How does an antibody grip a helical surface where acidic and basic side chains sit side by side, mixed with histidines and a few nonpolar groups? Every charge it covers must give up some water and find a suitable neighbour in return. That is the problem posed by this site on a hemerythrin-like domain-containing protein from Bacteroidota.

The target sequence is: MITAEQHLALIEECKIWHQTLAKTKEMINELKNELYLFAPGKTEHSTLEGIEHFHNQFHIQLINIHDLKHEIKHHVTEAERHPNFGHRIPHHYLKDKLDALLGFINNLKTEFHQFILK

The starting binder is an antibody Fv: VH: QVQLVQSGAEVKKPGASVKVSCKGSGYTFAEDIMHWVRQAPGQRLEWIGEIFPQNGKPRYNQKFKGRVTLTVDISASTAYMELSSLRSEDTAVYYCARETPPVRGPDIWGQGTLVTVSS VL: DVVMTQSPLSLPVTPGEPASISCRSSQSMEGSLGDDGLNWYLQKPGQSPQLLIYGASDRASGVPDRFSGSGSGTDFTLKISRVEAEDVGVYYCMQDYDAPFTFGQGTKVEIK

A model of the two together, with the target as the first chain:
Amino acid sequence: MITAEQHLALIEECKIWHQTLAKTKEMINELKNELYLFAPGKTEHSTLEGIEHFHNQFHIQLINIHDLKHEIKHHVTEAERHPNFGHRIPHHYLKDKLDALLGFINNLKTEFHQFILK
Amino acid sequence: QVQLVQSGAEVKKPGASVKVSCKGSGYTFAEDIMHWVRQAPGQRLEWIGEIFPQNGKPRYNQKFKGRVTLTVDISASTAYMELSSLRSEDTAVYYCARETPPVRGPDIWGQGTLVTVSS
Amino acid sequence: DVVMTQSPLSLPVTPGEPASISCRSSQSMEGSLGDDGLNWYLQKPGQSPQLLIYGASDRASGVPDRFSGSGSGTDFTLKISRVEAEDVGVYYCMQDYDAPFTFGQGTKVEIK
């Protein structure tokens, strides 16, 4: 059983996660623009394959960000409506999903920047 | 099929108590909040309280403080509402209703139980 | 307690025409991440309430798309784009964010 102070602290942490995902969405949109500026005039086969790869990956990650933001919003709303019933969705479950997603996107960003410098 | 089936109509005298049952089927009873709501004749719906079966912890509308008790029997998939010290103004249809994510608030309602309090 | 005020309280309608019901709360129903704790219910004659809209704008499963909800904060609207005979009954808004959860007075929708 957690205290009222611990309950509020967990809710505030989830709000920070939601903000982080909003910032990550904006970062992906910046990467999409970099790809848009890089792509014209490329004819080499492996380069064209890379362009398609990163375009698809950015799209997929925007969906993943949207879905996790929604899941976090639902969790926060449930916790706020029912302070005495605890967090019905385990808090660590959302943290693990967030860490995995941010880690994947950070690696994707690094791979993309290496790709366009070639 | 999710279904909530309530106990039958009751006639009580002032000062008595009533206990209404609500049996859930077609879902995992312990995981969803059970609400209780009443509707007096010609009146708006009025929230009585809720209970989370998994931990057995109720929360009550303060209007009913000291007169209402919400309980569950998880093995029977049944929620109970007991209202004591009945008055004529407690005459109403009493509903149970569950709440399950992603929906917020009561989504599936029982058929209602008429409780009549008359002298 | 949060007071929920509906208007109109009586709404005679012609089938095929739109209808609109307003609900106002005495305080904001907006959660910290922008969700609104506002539901709409229909109680058809002789039946239990049925959920139409939750979260101000999300349709419940099986609810026809002629029903839509909108609004935020303290002002909310339920719209029926084309009223059908089966839509008659009493419509209630409910706030489900700040206990005790409370309902509006109801809007009786009838065929005129």

Binder residues carry HC or LC for the heavy or light chain, and unprefixed residues are the target's. Numbering runs sequentially along each chain and follows no antibody scheme. All structures and effects on binding here are a model's presumably reasonable guesses, and none is measured. Each design is compared with the parent sequence, the best one so far.

Is HC I33W + HC V103A likely to harm binding? No, it is predicted to be neutral. HC Ile33, in CDR-H1, rests against the target's His82, Phe85 and Arg88. Tryptophan keeps these neighbours, reaches Glu78 and hydrogen bonds to His82, but HC Glu50 loses its packing on Phe85 and HC Arg104 its packing on Arg81, so gains and losses may cancel. HC position 103 makes no lasting contact either way. Neither edit is kept.

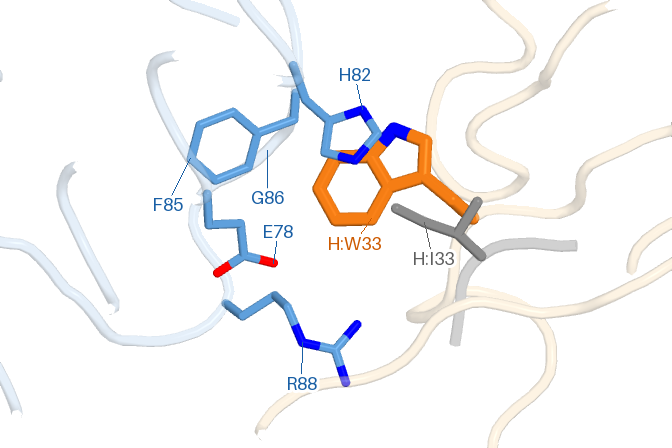
HC I33W is shown near His82, Phe85 and Arg88, with the old side chain gray, the new one orange and target residues blue. Throughout, dashed lines are the polar contacts of just the one model drawn; only those that persist from model to model count as bonds in the text.

Would HC D32E + LC L33F hurt how this binder sticks? Yes, it is predicted to hurt. LC Leu33, in CDR-L1, nestles among Lys15, His18, Lys73 and Val76 on the target's helices, while HC Asp32 only grazes Arg88. A rigid ring may fit that niche poorly, but the model cannot place this design reliably, and either edit could be responsible. The parent sequence stands.

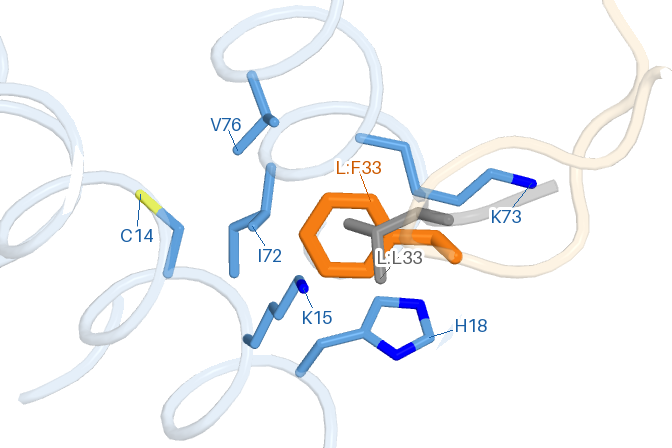
LC L33F is shown among Lys15, His18, Lys73 and Val76.

What happens to affinity with HC G105D + LC L33H? Predicted affinity falls, and both edits are dropped. HC Gly105, in CDR-H3, lies at the fringe of Arg81, where aspartate would add charge and restrict the backbone. Histidine puts a polar ring in place of LC Leu33. Either could cost something, and no dependable structure emerges to separate them.

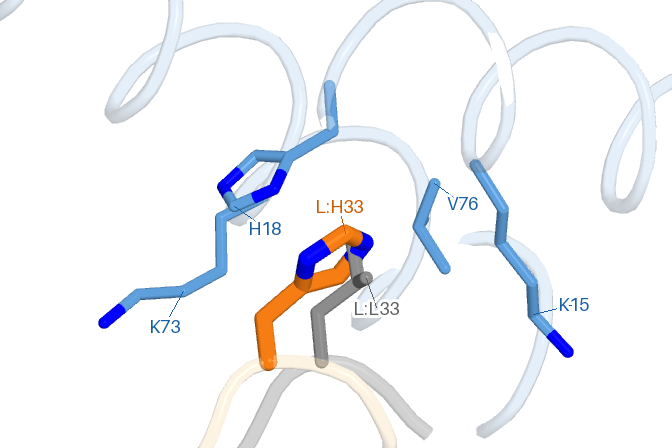
LC L33H is overlaid on the parent's pose beside Lys15, His18, Lys73 and Val76.

Is LC D96E likely to be harmful? Yes, it probably weakens binding, and it is set aside. LC Asp96, in CDR-L3, holds Arg81 through a salt bridge, a backbone hydrogen bond and packing. Glutamate keeps the charge but adds a methylene. Its placement is uncertain, yet the result suggests that reach matters here.

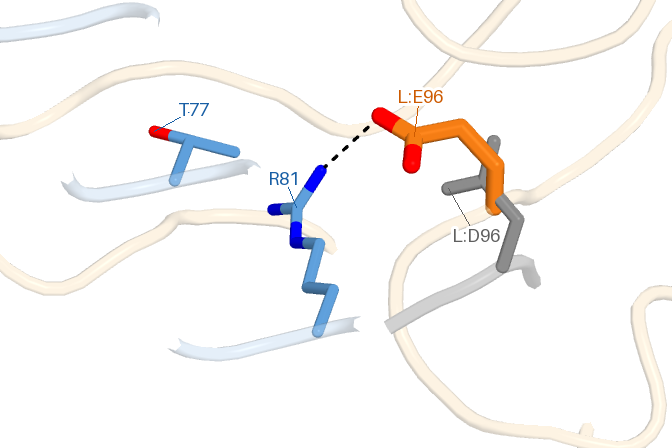
LC D96E is shown with Thr77 and Arg81.

Would HC P102E loosen the binder's hold? No, it likely has no real effect. Neither residue at this CDR-H3 position touches the target steadily. Elsewhere, HC Glu99 gains a hydrogen bond to His82 and a salt bridge to Arg88, while LC Asp35 loses its salt bridge to Lys73 and hydrogen bond to Thr77. The trade looks even, and the parent sequence stays.

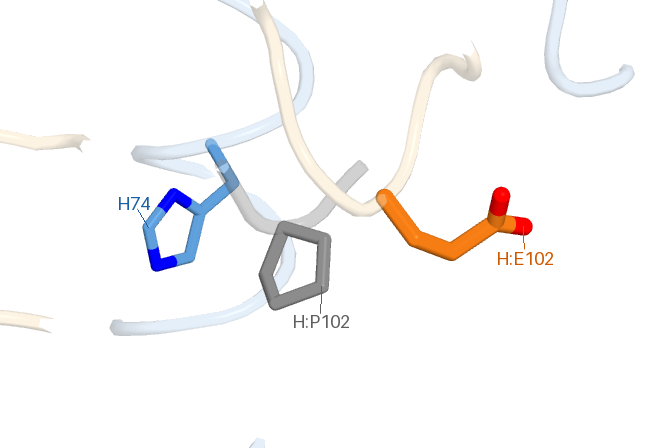
HC P102E is shown with His74.

How does affinity respond to HC D32I + LC D35N? It is expected to fall, so neither edit survives. LC Asp35 pairs with Lys73 and hydrogen bonds to Thr77, and asparagine keeps its shape without its charge. Isoleucine removes another acid, HC Asp32, at the edge of Arg88. With the new complex unresolved, we cannot say which change matters.

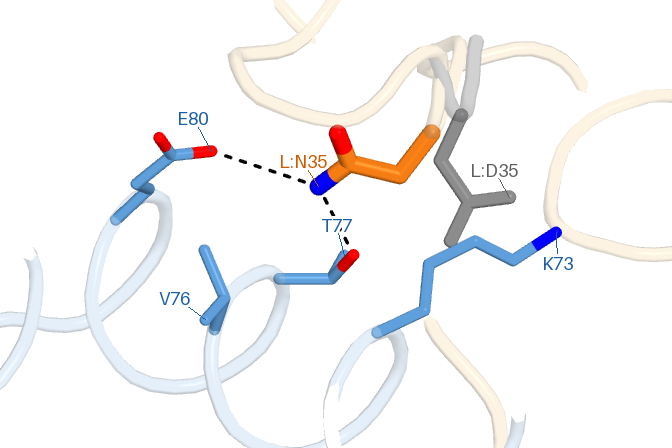
LC D35N is shown with Lys73, Val76, Thr77 and Glu80.

Is HC F52I + LC Y97F likely to damage binding? Yes, the prediction is unfavorable, and the pair is discarded. HC Phe52, in CDR-H2, lies against Phe85 and Arg88, both natural partners for an aromatic face. LC Tyr97 packs against Glu80 and Arg81 and hydrogen bonds to Glu80. Losing the HC ring or the LC hydroxyl could explain the drop, though the new contacts remain uncertain.

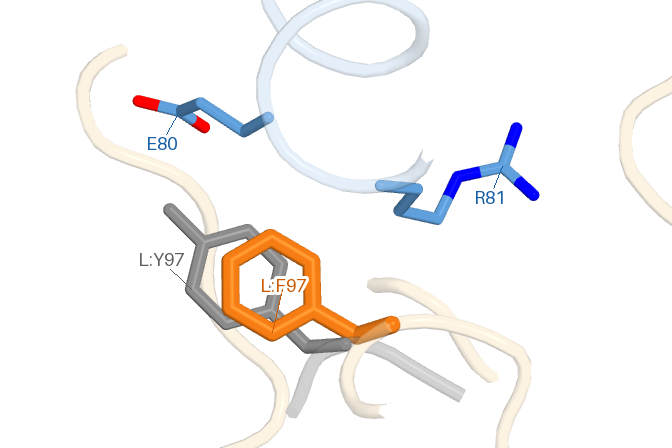
LC Y97F is shown beside Glu80 and Arg81.

Would HC K57A + HC R104L hurt the interaction? No, it should make little difference. HC Lys57 only skims Asn84 and Phe85, whereas alanine settles against Phe85. HC Arg104 leans on Thr77 and Arg81, and leucine retains only Thr77. LC Asp35 loses its salt bridge, but HC Glu99 is no longer close to the like charge of Glu78, which may compensate. The parent sequence is unchanged.

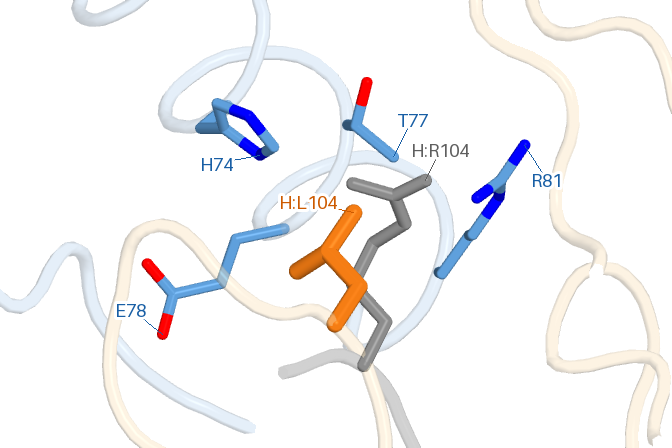
HC R104L is shown with His74, Thr77, Glu78 and Arg81.

What does HC K57E + LC S32L do to affinity? Computed affinity falls, and we keep neither edit. LC Ser32 hydrogen bonds to Glu80 through both backbone and side chain, and leucine is bulkier and has no hydroxyl. That is a plausible cause, but the design has no trustworthy pose, and reversing the charge of HC Lys57 near Asn84 and Phe85 may contribute.

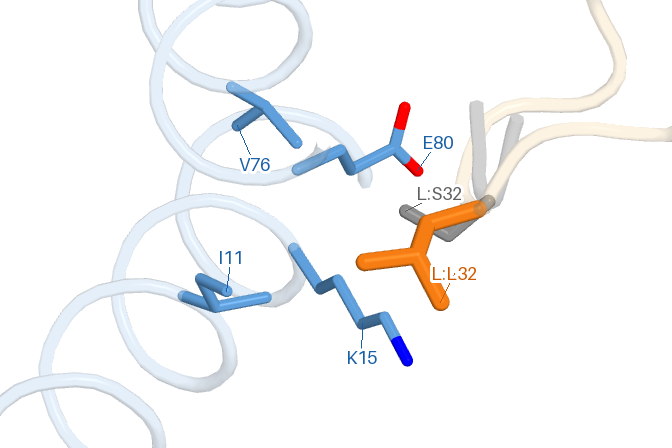
LC S32L is shown with Ile11, Lys15, Val76 and Glu80.

Is LC D35E likely to harm binding? No, it is probably neutral. Glutamate keeps the packing against Lys73 and the hydrogen bond to Thr77, adds packing against Thr77, and gives up the salt bridge. That ion pair therefore seems dispensable when the surrounding contacts hold. Aspartate stays in the parent sequence.

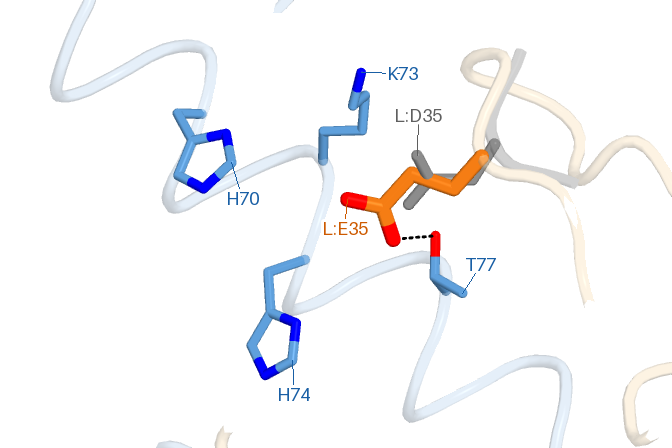
LC D35E is shown with His70, Lys73, His74 and Thr77.

Would LC L33Y hurt how the binder sticks? Yes, it is predicted to, and here the edit acts alone. The model finds no convincing arrangement with tyrosine. Presumably the space that leucine fills among Lys15, His18, Lys73 and Val76 suits a compact aliphatic group better than a long, flat ring. Leucine is retained.

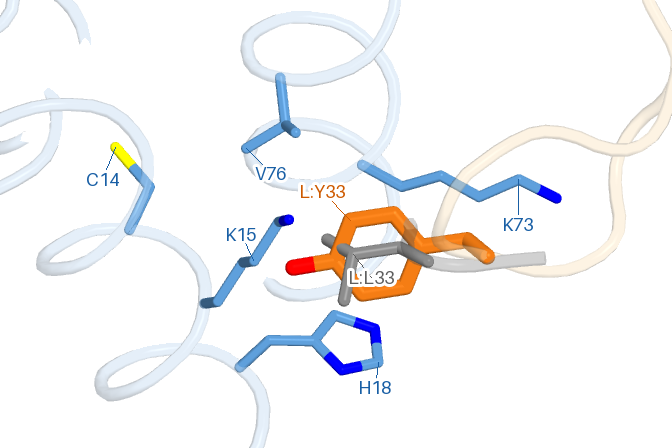
LC L33Y is shown among Lys15, His18, Lys73 and Val76.

What happens to affinity when LC L33D is introduced? It falls in the prediction, so leucine again remains. Lys15 and Lys73 might look like partners for an acid, but lysine also offers a long hydrocarbon stem. Although aspartate's position is unsettled, a reasonable inference is that this niche rewards nonpolar packing, which a short, strongly hydrated carboxylate cannot supply.

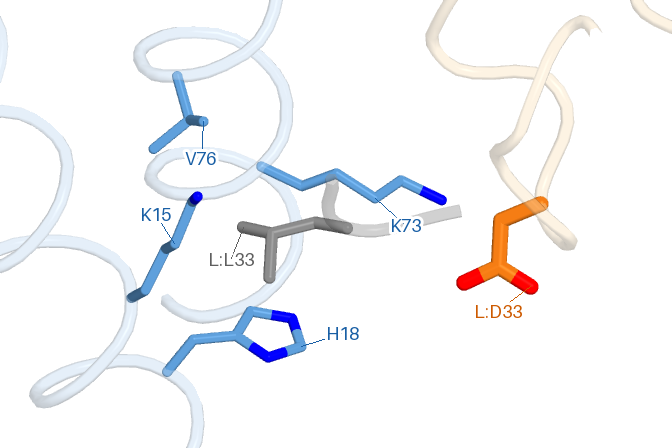
LC L33D is overlaid on the parent's pose beside Lys15, His18, Lys73 and Val76.

Is HC I51T + LC D36I likely to be harmful? No, it is likely beneficial, and this design becomes the parent sequence. HC position 51 only brushes Phe85 before and after, and LC position 36 has no steady contact in either form. HC Glu99 does gain a hydrogen bond to His82, but that bond also appeared with HC P102E without a net benefit. The contacts do not really explain the gain, and neither edit can be credited alone.

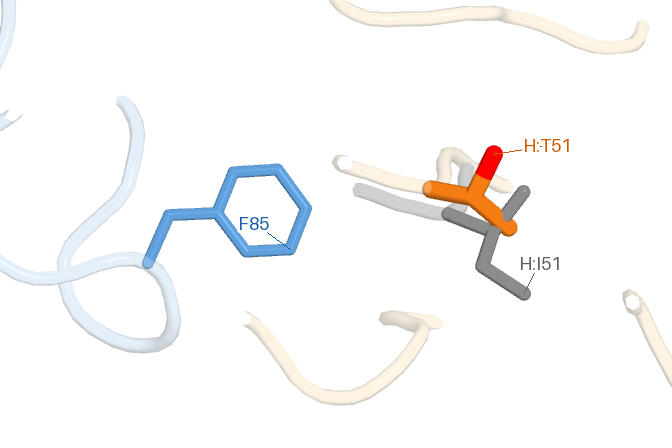
HC I51T is shown with Phe85.

Would LC D96R hurt the binder's hold? Yes, it is predicted to hurt severely, and it is rejected. In the parent sequence, LC Asp96 makes a salt bridge and a backbone hydrogen bond to Arg81. The edited binder cannot be placed with confidence, but arginine would set a long, positive side chain opposite another, probably turning attraction into repulsion and crowding.

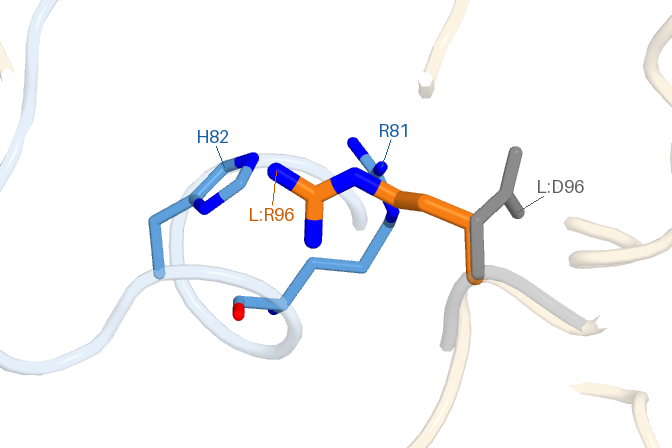
LC D96R is overlaid on the parent's pose beside Arg81 and His82.

How does affinity change with LC G31F? Predicted affinity rises, and the edit joins the parent sequence. LC Gly31, in CDR-L1, scarcely reaches Glu80, whereas phenylalanine lies across Thr77, Glu80 and Arg81, on neighbouring turns of a helix. LC Tyr97 loses its hydrogen bond to Glu80 and its packing on Arg81, and HC Ile33 loses Arg88. The ring's cover over the carbon-rich parts of these polar residues apparently outweighs those losses.

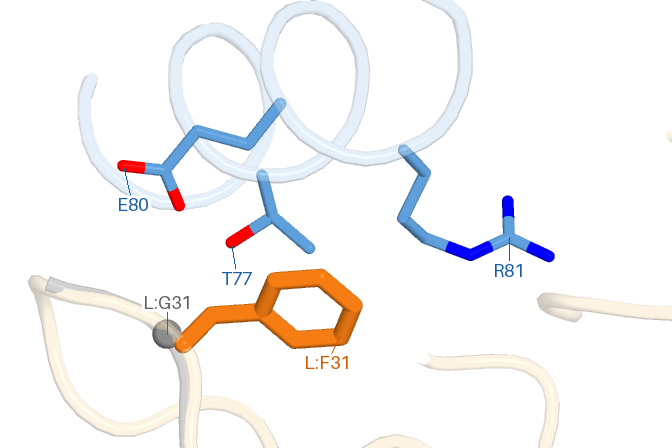
LC G31F is shown with Thr77, Glu80 and Arg81.

Is HC R104E likely to impair binding? Yes, it is likely harmful, and arginine stays. HC Arg104 now rests only against Arg81. Glutamate keeps that contact and adds packing and a hydrogen bond with His74, while HC Ile33 regains Arg88, so the contacts alone do not account for the loss. Since leucine was tolerated here in a paired design, the trouble may be extra negative charge in a region that already holds HC Glu99 and the target's Glu78.

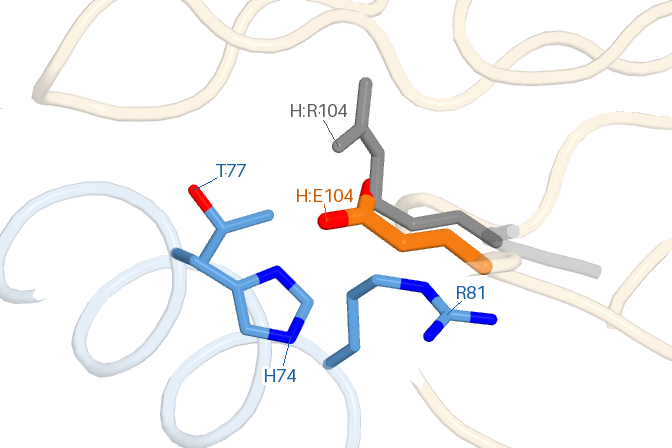
HC R104E is shown with His74, Thr77 and Arg81.

Would HC P101A hurt binding? No, it likely has no real effect. HC Pro101, in CDR-H3, sits against Arg88, while alanine merely grazes His74. HC Ile33 resumes its contact with Arg88, perhaps making up the difference. Proline remains in the parent sequence.

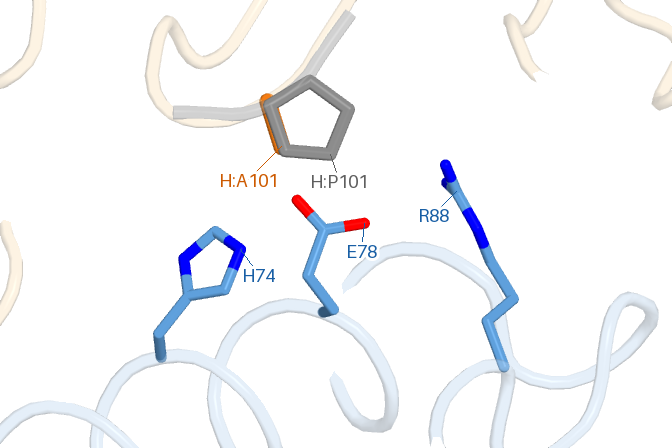
HC P101A is shown with His74, Glu78 and Arg88.

The best design overall carries HC I51T + LC G31F + LC D36I. It is predicted to bind far better than the starting design, with moderate confidence in the modelled interface.

Its sequence is: VH: QVQLVQSGAEVKKPGASVKVSCKGSGYTFAEDIMHWVRQAPGQRLEWIGETFPQNGKPRYNQKFKGRVTLTVDISASTAYMELSSLRSEDTAVYYCARETPPVRGPDIWGQGTLVTVSS VL: DVVMTQSPLSLPVTPGEPASISCRSSQSMEFSLGDIGLNWYLQKPGQSPQLLIYGASDRASGVPDRFSGSGSGTDFTLKISRVEAEDVGVYYCMQDYDAPFTFGQGTKVEIK

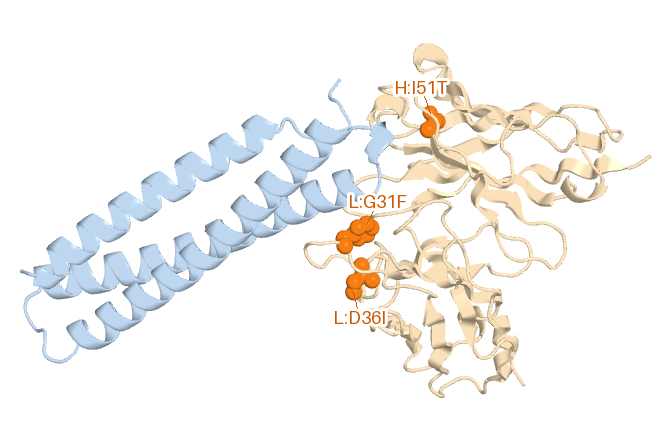
The whole final complex shows the target in pale blue and the binder in pale orange, with side chains that differ from the start as orange spheres.

So what does this target want from a binder? The predictions favor a short acid, LC Asp96, facing Arg81, with HC Glu99 also engaging Arg81 and His82. They favor an aromatic ring at LC position 31 over Thr77, Glu80 and Arg81, and aliphatic LC Leu33 in the niche by Val76. Nearby, small, polar LC Ser32 bonds to Glu80, and either acid serves at LC position 35 beside Lys73 and Thr77. HC Thr51 and LC Ile36 are favored as a pair, for reasons that remain unclear.

In the modelled complex, HC Ile33 and HC Phe52 provide nonpolar packing around Phe85, while HC Glu31, HC Glu50 and HC Arg59 hydrogen bond to Arg88, His82 and the Arg81 backbone, respectively. None of these is tested alone. HC positions 101 and 102 each tolerate the replacement tried.

The predictions argue against lengthening LC Asp96 and especially against reversing its charge. They also disfavor rings or an acid in place of LC Leu33, and an acid at HC position 104, even when it adds contacts.